Designing an antibody against a bacterial DUF433 domain

How does an antibody grip a surface where acidic side chains lie beside aromatic rings and proline? Carboxylates are costly to pull out of water unless they find new partners, while nonpolar groups favor being covered. That is the problem posed by this site on a bacterial DUF433 domain-containing protein. Every structure and outcome here comes from a model's prediction, and none from an experiment.

The target sequence: MSENSSIISISTEIMGGTPVFLGTRVPIQTLFDYLEAGESIDDFLDGFPTVSREQIIALLEEAKKNCSAGLL

The starting antibody Fv: VH: EVQLQQSGAEIVRSGASVKLSCAASGFDIRVRPMHWVKQRPEQGLEWIGWILAGSRDTAYAPKFQGKATMTADTSSNTAYLQLSRLTSEDTAVYFCNGRITDHYGRTESYWGQGTTLTVSS VL: DVLMTQTPLSLPVSLGDQASISCRSSQSVVSADGDNWVEWYLQKPGQSPKLLIYKASNRRSGVPDRFSGSGSGTDFTLKISRVEAEDLGVYYCFQLLHEPLTFGGGTKLEIK

Structure prediction before any mutation:
Amino acid sequence: MSENSSIISISTEIMGGTPVFLGTRVPIQTLFDYLEAGESIDDFLDGFPTVSREQIIALLEEAKKNCSAGLL
Amino acid sequence: EVQLQQSGAEIVRSGASVKLSCAASGFDIRVRPMHWVKQRPEQGLEWIGWILAGSRDTAYAPKFQGKATMTADTSSNTAYLQLSRLTSEDTAVYFCNGRITDHYGRTESYWGQGTTLTVSS
Amino acid sequence: DVLMTQTPLSLPVSLGDQASISCRSSQSVVSADGDNWVEWYLQKPGQSPKLLIYKASNRRSGVPDRFSGSGSGTDFTLKISRVEAEDLGVYYCFQLLHEPLTFGGGTKLEIK
Repeated sequence: MSENSSIISISTEIMGGTPVFLGTRVPIQTLFDYLEAGESIDDFLDGFPTVSREQIIALLEEAKKNCSAGLL
Repeated sequence: EVQLQQSGAEIVRSGASVKLSCAASGFDIRVRPMHWVKQRPEQGLEWIGWILAGSRDTAYAPKFQGKATMTADTSSNTAYLQLSRLTSEDTAVYFCNGRITDHYGRTESYWGQGTTLTVSS
Repeated sequence: DVLMTQTPLSLPVSLGDQASISCRSSQSVVSADGDNWVEWYLQKPGQSPKLLIYKASNRRSGVPDRFSGSGSGTDFTLKISRVEAEDLGVYYCFQLLHEPLTFGGGTKLEIK
């Protein structure tokens, strides 16, 4: 993710510099914890409704892009 | 089946502390927030905060900052609410609450049975 | 803090009547996804609250269809089309978008 991303914020004033979804105090890791536990995106959004589905999809698209980097 | 089983009623003297528990089954407190809610006699519901046991992240309502401390034990899937410097204003029923939303966006909300705390002088 | 103003405080009805309970938030409770993060709970004496409606208008599984929720933004309504004795108790609206999460003051539904 670039520093201009509308998805992620890193600030020492927020969660000690933990990456969070932009405009929230919700760590990126929390989404991955849900997914790794087999829980739904809808379950995550119910717990953390300040995050948007658009932000989640954008994060996943960026991760997909990084997995494909340098192959095409 | 989700069950939230809370600890039994407490009578505690003013100035002391108490620790209430909420043991969950069918609800994984490591990834889902556990909420705590206070209800004074014949009064409404007040949100205290939530704890996410896996990350140890918390949020508190400002009114409860310094009064309440939420902790959890992931190995027993149990959340705790500690209340300090008890006064008569702390006499209330305390509920734990958890939520599950499925892949179709359908939400269930699960509540413990409540723990009655009575603060004596 | 988001204030949830709930009216009326007490709502006496006869069985079979329609009941309507209003909840107004001091700020919008609509998320970026367009969801209205308001819930309605019923609490009977000596019991824990029970969820009736989530996201302003969705009935929880098992809730009778005589309960309906509506509204958006800041103004929300719970309606009961035909009040039954089992519907008596205190109704709370609840917003869960903005921390601290906040309940309305409650509406006691009682038989007159």

HC and LC denote the binder's heavy and light chains, each numbered sequentially. Every design is compared with the parent, the best design up to that point.

We begin with HC D57L/LC L97I. HC D57, in CDR-H2, rests against target M15, and LC L97, in CDR-L3, against target P49 and T50. If the parent acquires both substitutions, which way does predicted binding move?

Prediction: downward, so the parent stays. HC L57 reaches target R25 and P27 as well as M15, but LC I97 keeps only P49, and HC T101 loses a backbone hydrogen bond to target S40. The new contacts apparently fail to repay the losses, though we cannot blame either substitution alone.

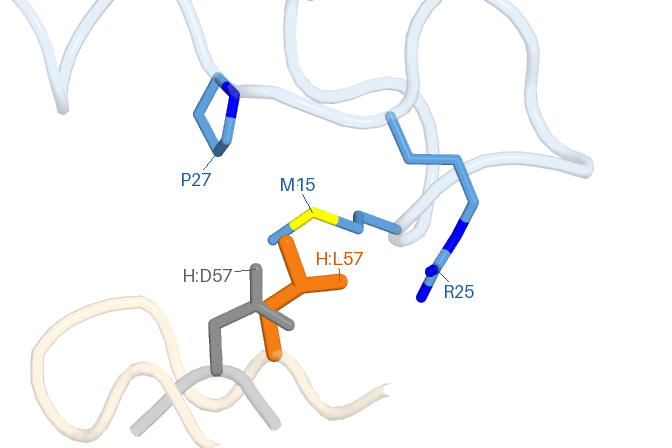
HC D57L near target M15, R25 and P27, with the old side chain gray, the new one orange and target residues blue. Throughout, dashed lines are the polar contacts of just the one model drawn; a bond that most other predictions lack is treated as absent in the text.

Consider HC V31Y/P33L, in CDR-H1. V31 touches target D33 and A37 and makes a backbone hydrogen bond to Y34, while HC P33 lies against target F48. Does this pair reduce predicted binding?

Prediction: no, it increases it, and this design becomes the parent. HC Y31 keeps the hydrogen bond and target A37 but leaves D33, and HC L33 covers target G47 as well as F48. HC R32 loses its packing against target Y34 and E39 but retains its salt bridges. Leucine may cover the nonpolar patch better, although the credit belongs to the pair.

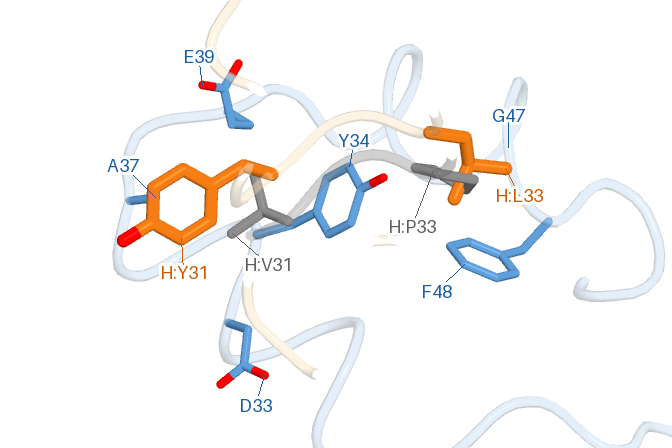
HC V31Y/P33L with target D33, Y34, A37, E39, G47 and F48.

LC L97 now leans on target P49. How does LC L97K compare with the parent in expected affinity?

Prediction: it falls far short. The model cannot settle on a bound arrangement, so there are no new contacts to read. A proline ring offers a charged amine no partner, which probably makes lysine a poor replacement.

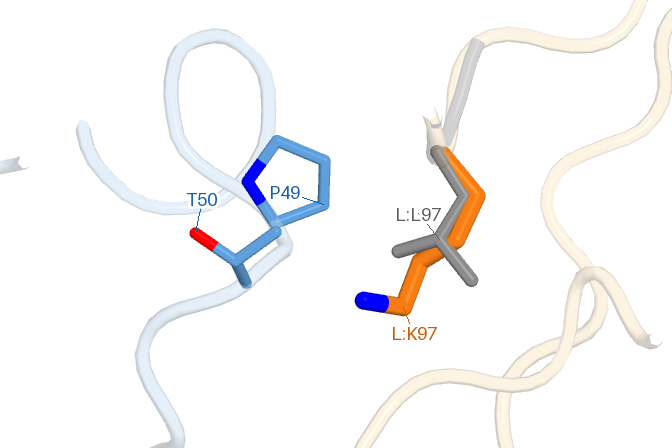
LC L97K laid onto the parent's pose, with target P49 and T50.

In CDR-H3, HC R99 forms a salt bridge with target D46. Would HC R99E be a stronger or a weaker candidate?

Prediction: much weaker, it seems, with no reliable placement on the target. Reversing the charge removes the bridge and would bring like charges together, in a spot where LC E39 already sits close to target D46.

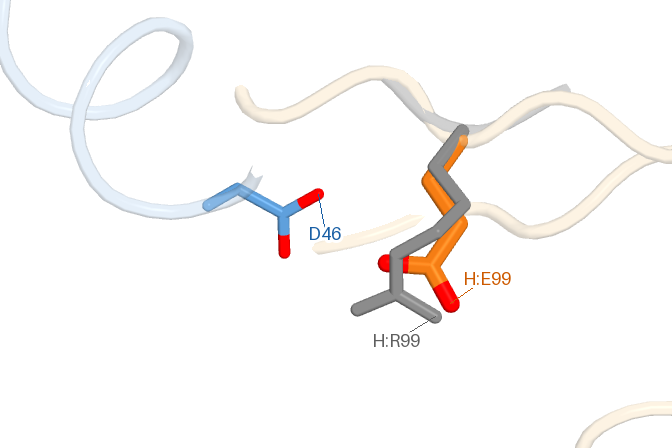
HC R99E laid onto the parent's pose, with target D46.

HC R99G takes that same bridging arginine and removes its side chain altogether. Is this design expected to bind more tightly than the parent?

Prediction: no, binding is far weaker, and the pose is again uncertain. Glycine adds no negative charge, so repulsion cannot be the whole explanation at this position. Losing the arginine appears to be enough, though glycine may also loosen the loop.

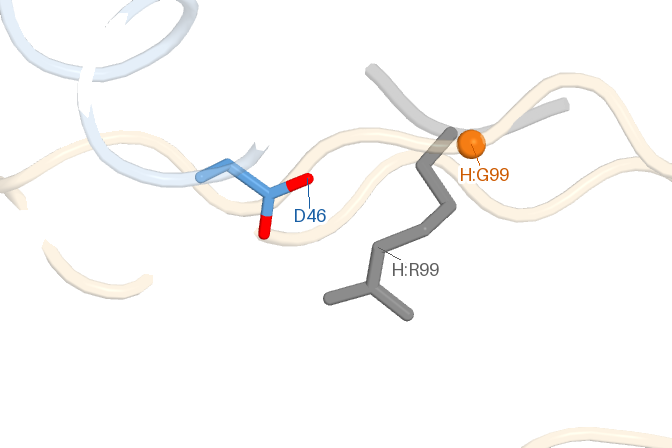
HC R99G laid onto the parent's pose, with target D46.

LC W37, in CDR-L1, lies against target D46 and P49. Suppose the parent acquires LC W37N: where does predicted binding go?

Prediction: sharply downward, and no dependable complex emerges. Tryptophan offers a broad, flat face of the kind that proline rings often stack against. Small, polar asparagine probably cannot cover the same ground.

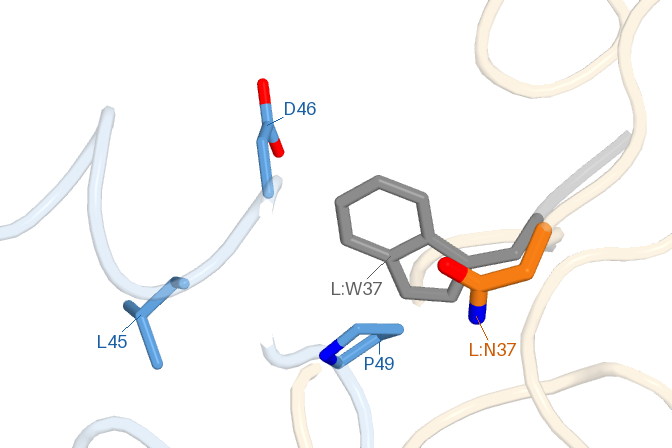
LC W37N with target L45, D46 and P49.

HC T101, in CDR-H3, makes backbone hydrogen bonds to target S40 and D43, touches D42 and D46, and also hydrogen bonds to D46. Does HC T101Y reduce predicted binding?

Prediction: yes, severely, leaving the antibody without a trustworthy position. Tyrosine has a hydroxyl too, but at the far end of a large ring. That bulk likely prevents the close approach that backbone hydrogen bonds require.

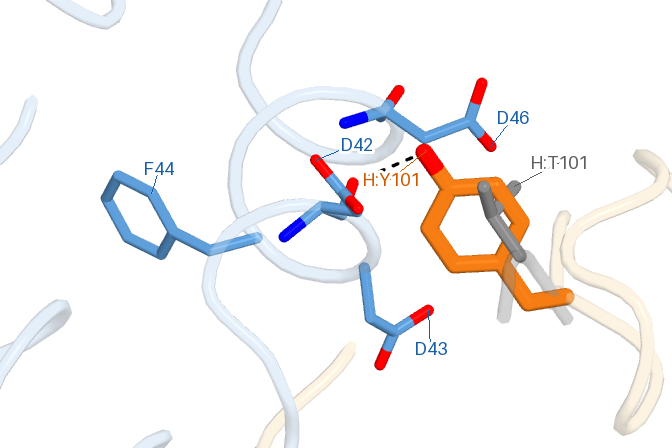
HC T101Y with target D42, D43, F44 and D46.

LC D33, in CDR-L1, nestles against target S52 and R53 and hydrogen bonds to the backbone of R53. How does LC D33Y measure up to the parent in computed affinity?

Prediction: it falls well below, with its docking unresolved. A short carboxylate is well suited to accepting a hydrogen bond from a backbone NH at the start of a helix. Tyrosine presumably cannot reproduce that geometry.

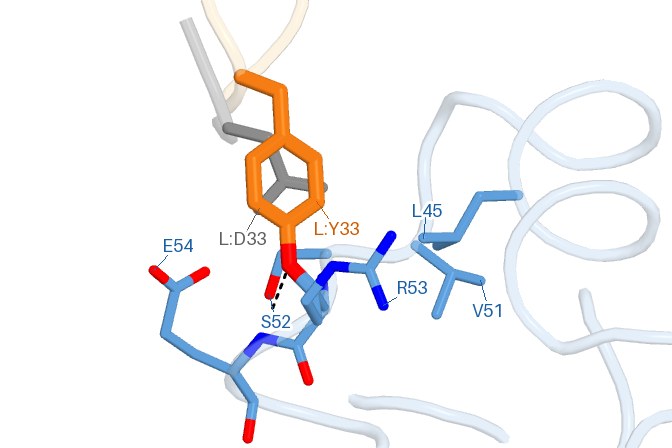
LC D33Y with target L45, V51, S52, R53 and E54.

Take HC R99Q/G105D, both in CDR-H3. R99 supplies the bridge to target D46, while HC G105 only grazes target D42. Is this a stronger or a weaker candidate?

Prediction: weaker, it seems. The antibody shifts its pose, and neither new residue holds a lasting contact with the target. Losing a positive charge and adding a negative one plausibly disfavors this acidic site, but the two effects cannot be separated.

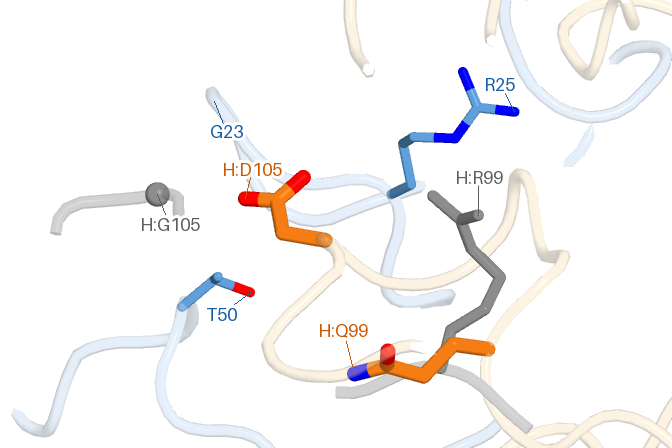
HC R99Q/G105D, with the parent laid onto the new pose and target G23, R25 and T50 shown.

Return to LC L97 and its contact with target P49. Is LC L97R expected to bind more tightly than the parent?

Prediction: no, it is much weaker, and the model finds no convincing fit. Arginine fares as lysine does, suggesting that a long, charged side chain is unsuited to this nonpolar contact.

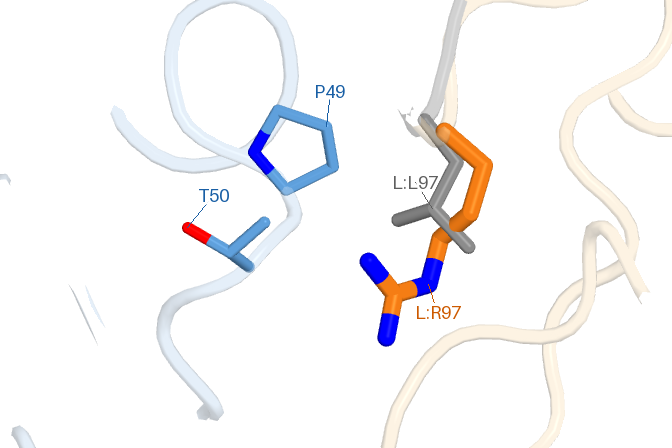
LC L97R laid onto the parent's pose, with target P49 and T50.

HC R32, in CDR-H1, forms salt bridges with target E39 and D43, and HC G105 skims target D42. If the parent takes on HC R32Y/G105Y, in which direction does predicted binding move?

Prediction: steeply downward, with no well-defined complex. Tyrosine at HC 32 cannot form salt bridges, and a ring in place of glycine may crowd CDR-H3. Either could account for the loss.

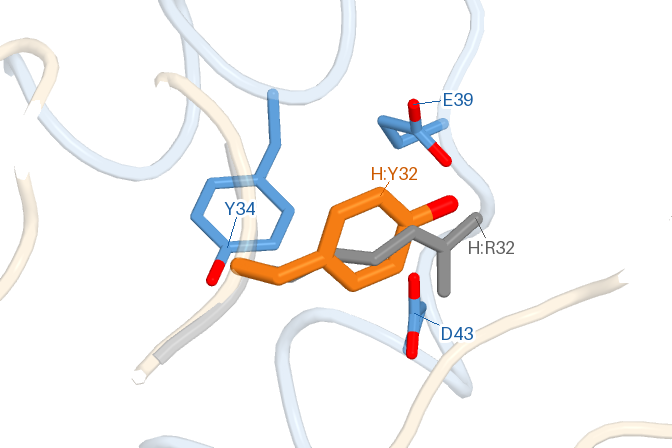
HC R32Y laid onto the parent's pose, with target Y34, E39 and D43.

HC R32K alters the same partner of target E39 and D43, this time alone. Does it reduce predicted binding?

Prediction: no, it raises it, and the design becomes the parent. HC K32 keeps both salt bridges and also settles against target D43, while HC L52 gains contact with target F48. The charge is preserved, and lysine's slimmer tip may fit this acidic pair more comfortably.

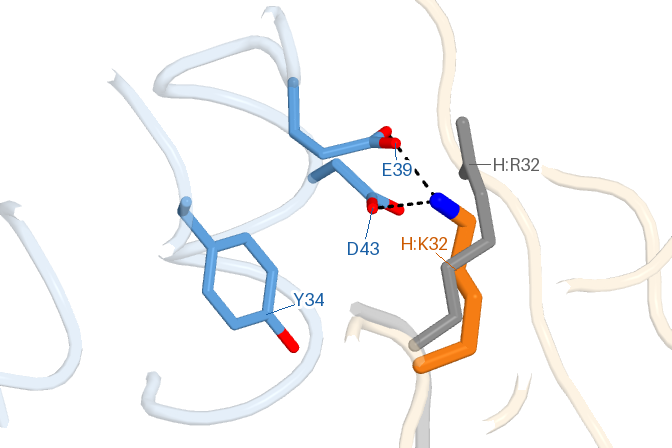
HC R32K with target Y34, E39 and D43.

With HC K32 now bridging target E39 and D43, how does HC K32N compare with the parent in expected affinity?

Prediction: it falls far behind, and its placement becomes unreliable. Asparagine can donate hydrogen bonds, but it is short and neutral. Taken with arginine and lysine, this suggests that the position needs a positive charge with some reach.

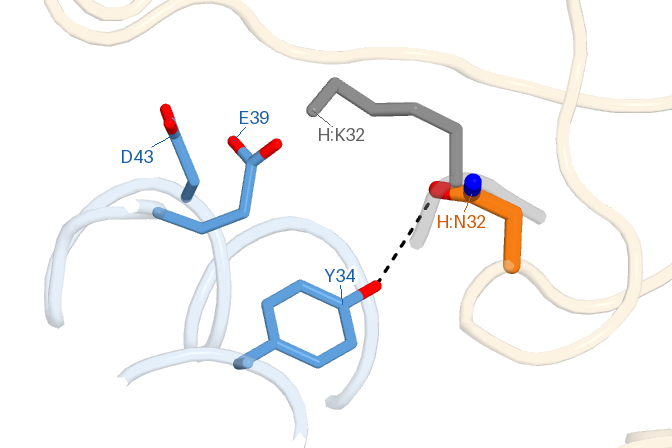
HC K32N with target Y34, E39 and D43.

HC T107, in CDR-H3, makes only glancing contact with target D46. Would HC T107N be a stronger or a weaker candidate?

Prediction: weaker, it seems, so the parent stays. HC N107 actually gains a hydrogen bond to target D46, and the contacts do not explain the decline. An extra hydrogen bond is no guarantee of a better design.

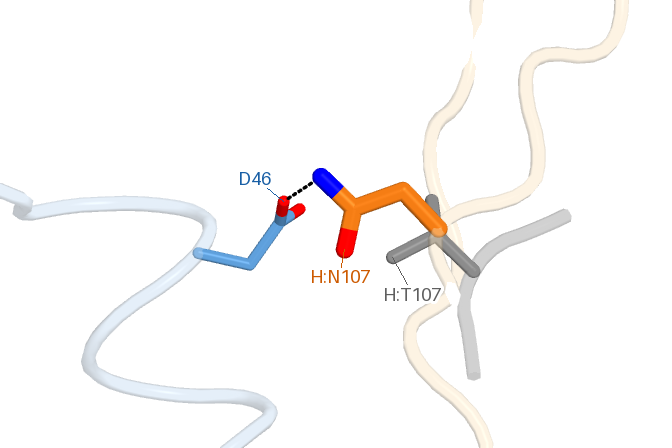
HC T107N with target D46.

Now take HC L52I/R99K. L52, in CDR-H2, sits against target Y34 and F48, and HC R99 pairs with target D46. Is this design expected to bind more tightly than the parent?

Prediction: no, binding is far weaker, with no credible pose. Both substitutions look conservative, yet isoleucine branches closer to the backbone, and lysine lacks arginine's flat array of hydrogen bond donors. Either difference might matter, so lysine by itself remains untested here.

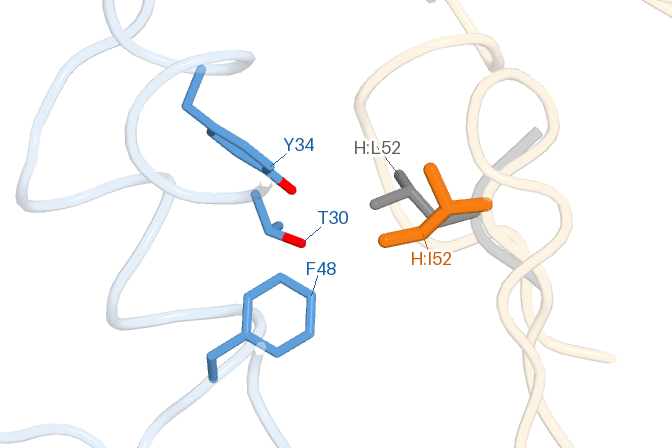
HC L52I with target T30, Y34 and F48.

Imagine that the parent acquires HC R99N, again at the salt bridge to target D46. Which way does predicted binding go?

Prediction: a long way down. HC N99 merely brushes target D43 and D46, and the bridge is gone. Every design that gives up this arginine fares worse, consistent with a need for its charge, its reach and perhaps its shape.

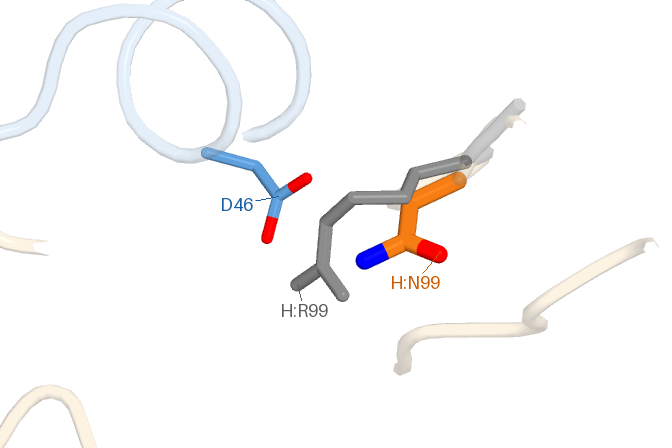
HC R99N with target D46.

LC L96, in CDR-L3, has only a faint contact with target P49. Does LC L96K reduce predicted binding?

Prediction: no, it increases it, and this design becomes the parent. LC K96 forms a salt bridge with target D46 and hydrogen bonds to its backbone. HC T101 trades its D46 contacts for packing against target D43, and HC L52 loses target F48. The new charge pair seems to outweigh those losses. Compare the neighboring LC 97: the same amino acid probably helps here because it can reach an acidic partner, and the leucine it replaces contributes little contact.

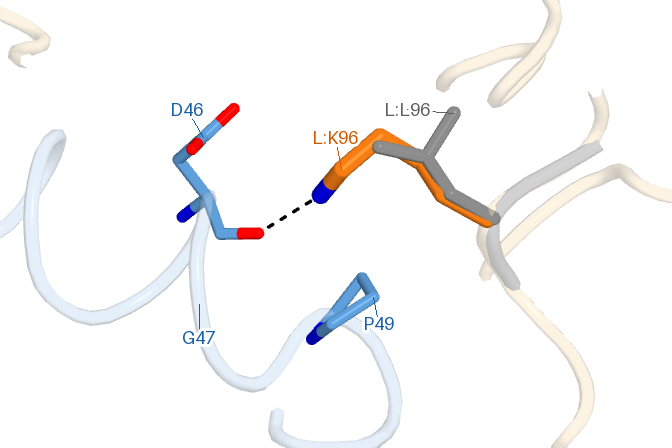
LC L96K with target D46, G47 and P49.

HC H103, in CDR-H3, lightly skirts target S40 and D42. How does HC H103F compare with the parent in computed affinity?

Prediction: it matches closely, and the parent is kept. HC F103 rests against target S40, but a ring on a small polar residue probably buries too little nonpolar surface to matter.

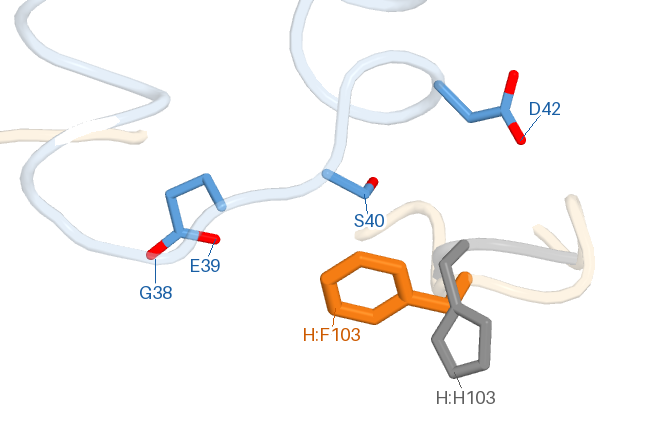
HC H103F with target G38, E39, S40 and D42.

The best design overall carries HC V31Y/R32K/P33L and LC L96K. It is predicted to bind far better than the starting antibody, although its modelled interface is only moderately confident.

Its sequence: VH: EVQLQQSGAEIVRSGASVKLSCAASGFDIRYKLMHWVKQRPEQGLEWIGWILAGSRDTAYAPKFQGKATMTADTSSNTAYLQLSRLTSEDTAVYFCNGRITDHYGRTESYWGQGTTLTVSS VL: DVLMTQTPLSLPVSLGDQASISCRSSQSVVSADGDNWVEWYLQKPGQSPKLLIYKASNRRSGVPDRFSGSGSGTDFTLKISRVEAEDLGVYYCFQKLHEPLTFGGGTKLEIK

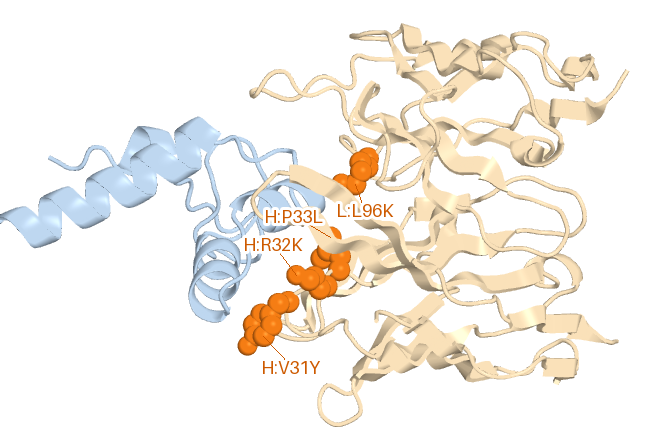
The whole final complex, with the target pale blue, the binder pale orange and side chains that differ from the start as orange spheres.

So what does this target want? The predictions favor positive charges placed where they can reach its carboxylates: lysine at HC 32 for target E39 and D43, and arginine at HC 99 with lysine at LC 96 for target D46. They also favor nonpolar cover alongside, with LC W37 and L97 against target P49, and HC Y31 and L33, supported only as a pair, over target A37, G47 and F48. HC W50 and L52 touch target F48 and Y34 respectively, though neither is tested alone. Compact polar residues are favored where backbone hydrogen bonds form, at HC T101 and LC D33.

The same predictions argue against neutral or acidic replacements at HC 32 and 99, a positive charge at LC 97, a small polar residue at LC 37, and bulky rings at HC 101 or LC 33. Extra contact at HC 103 or 107 brings no predicted gain. They favor a binder that pairs the target's acids and covers its nonpolar patch while keeping those close backbone contacts intact.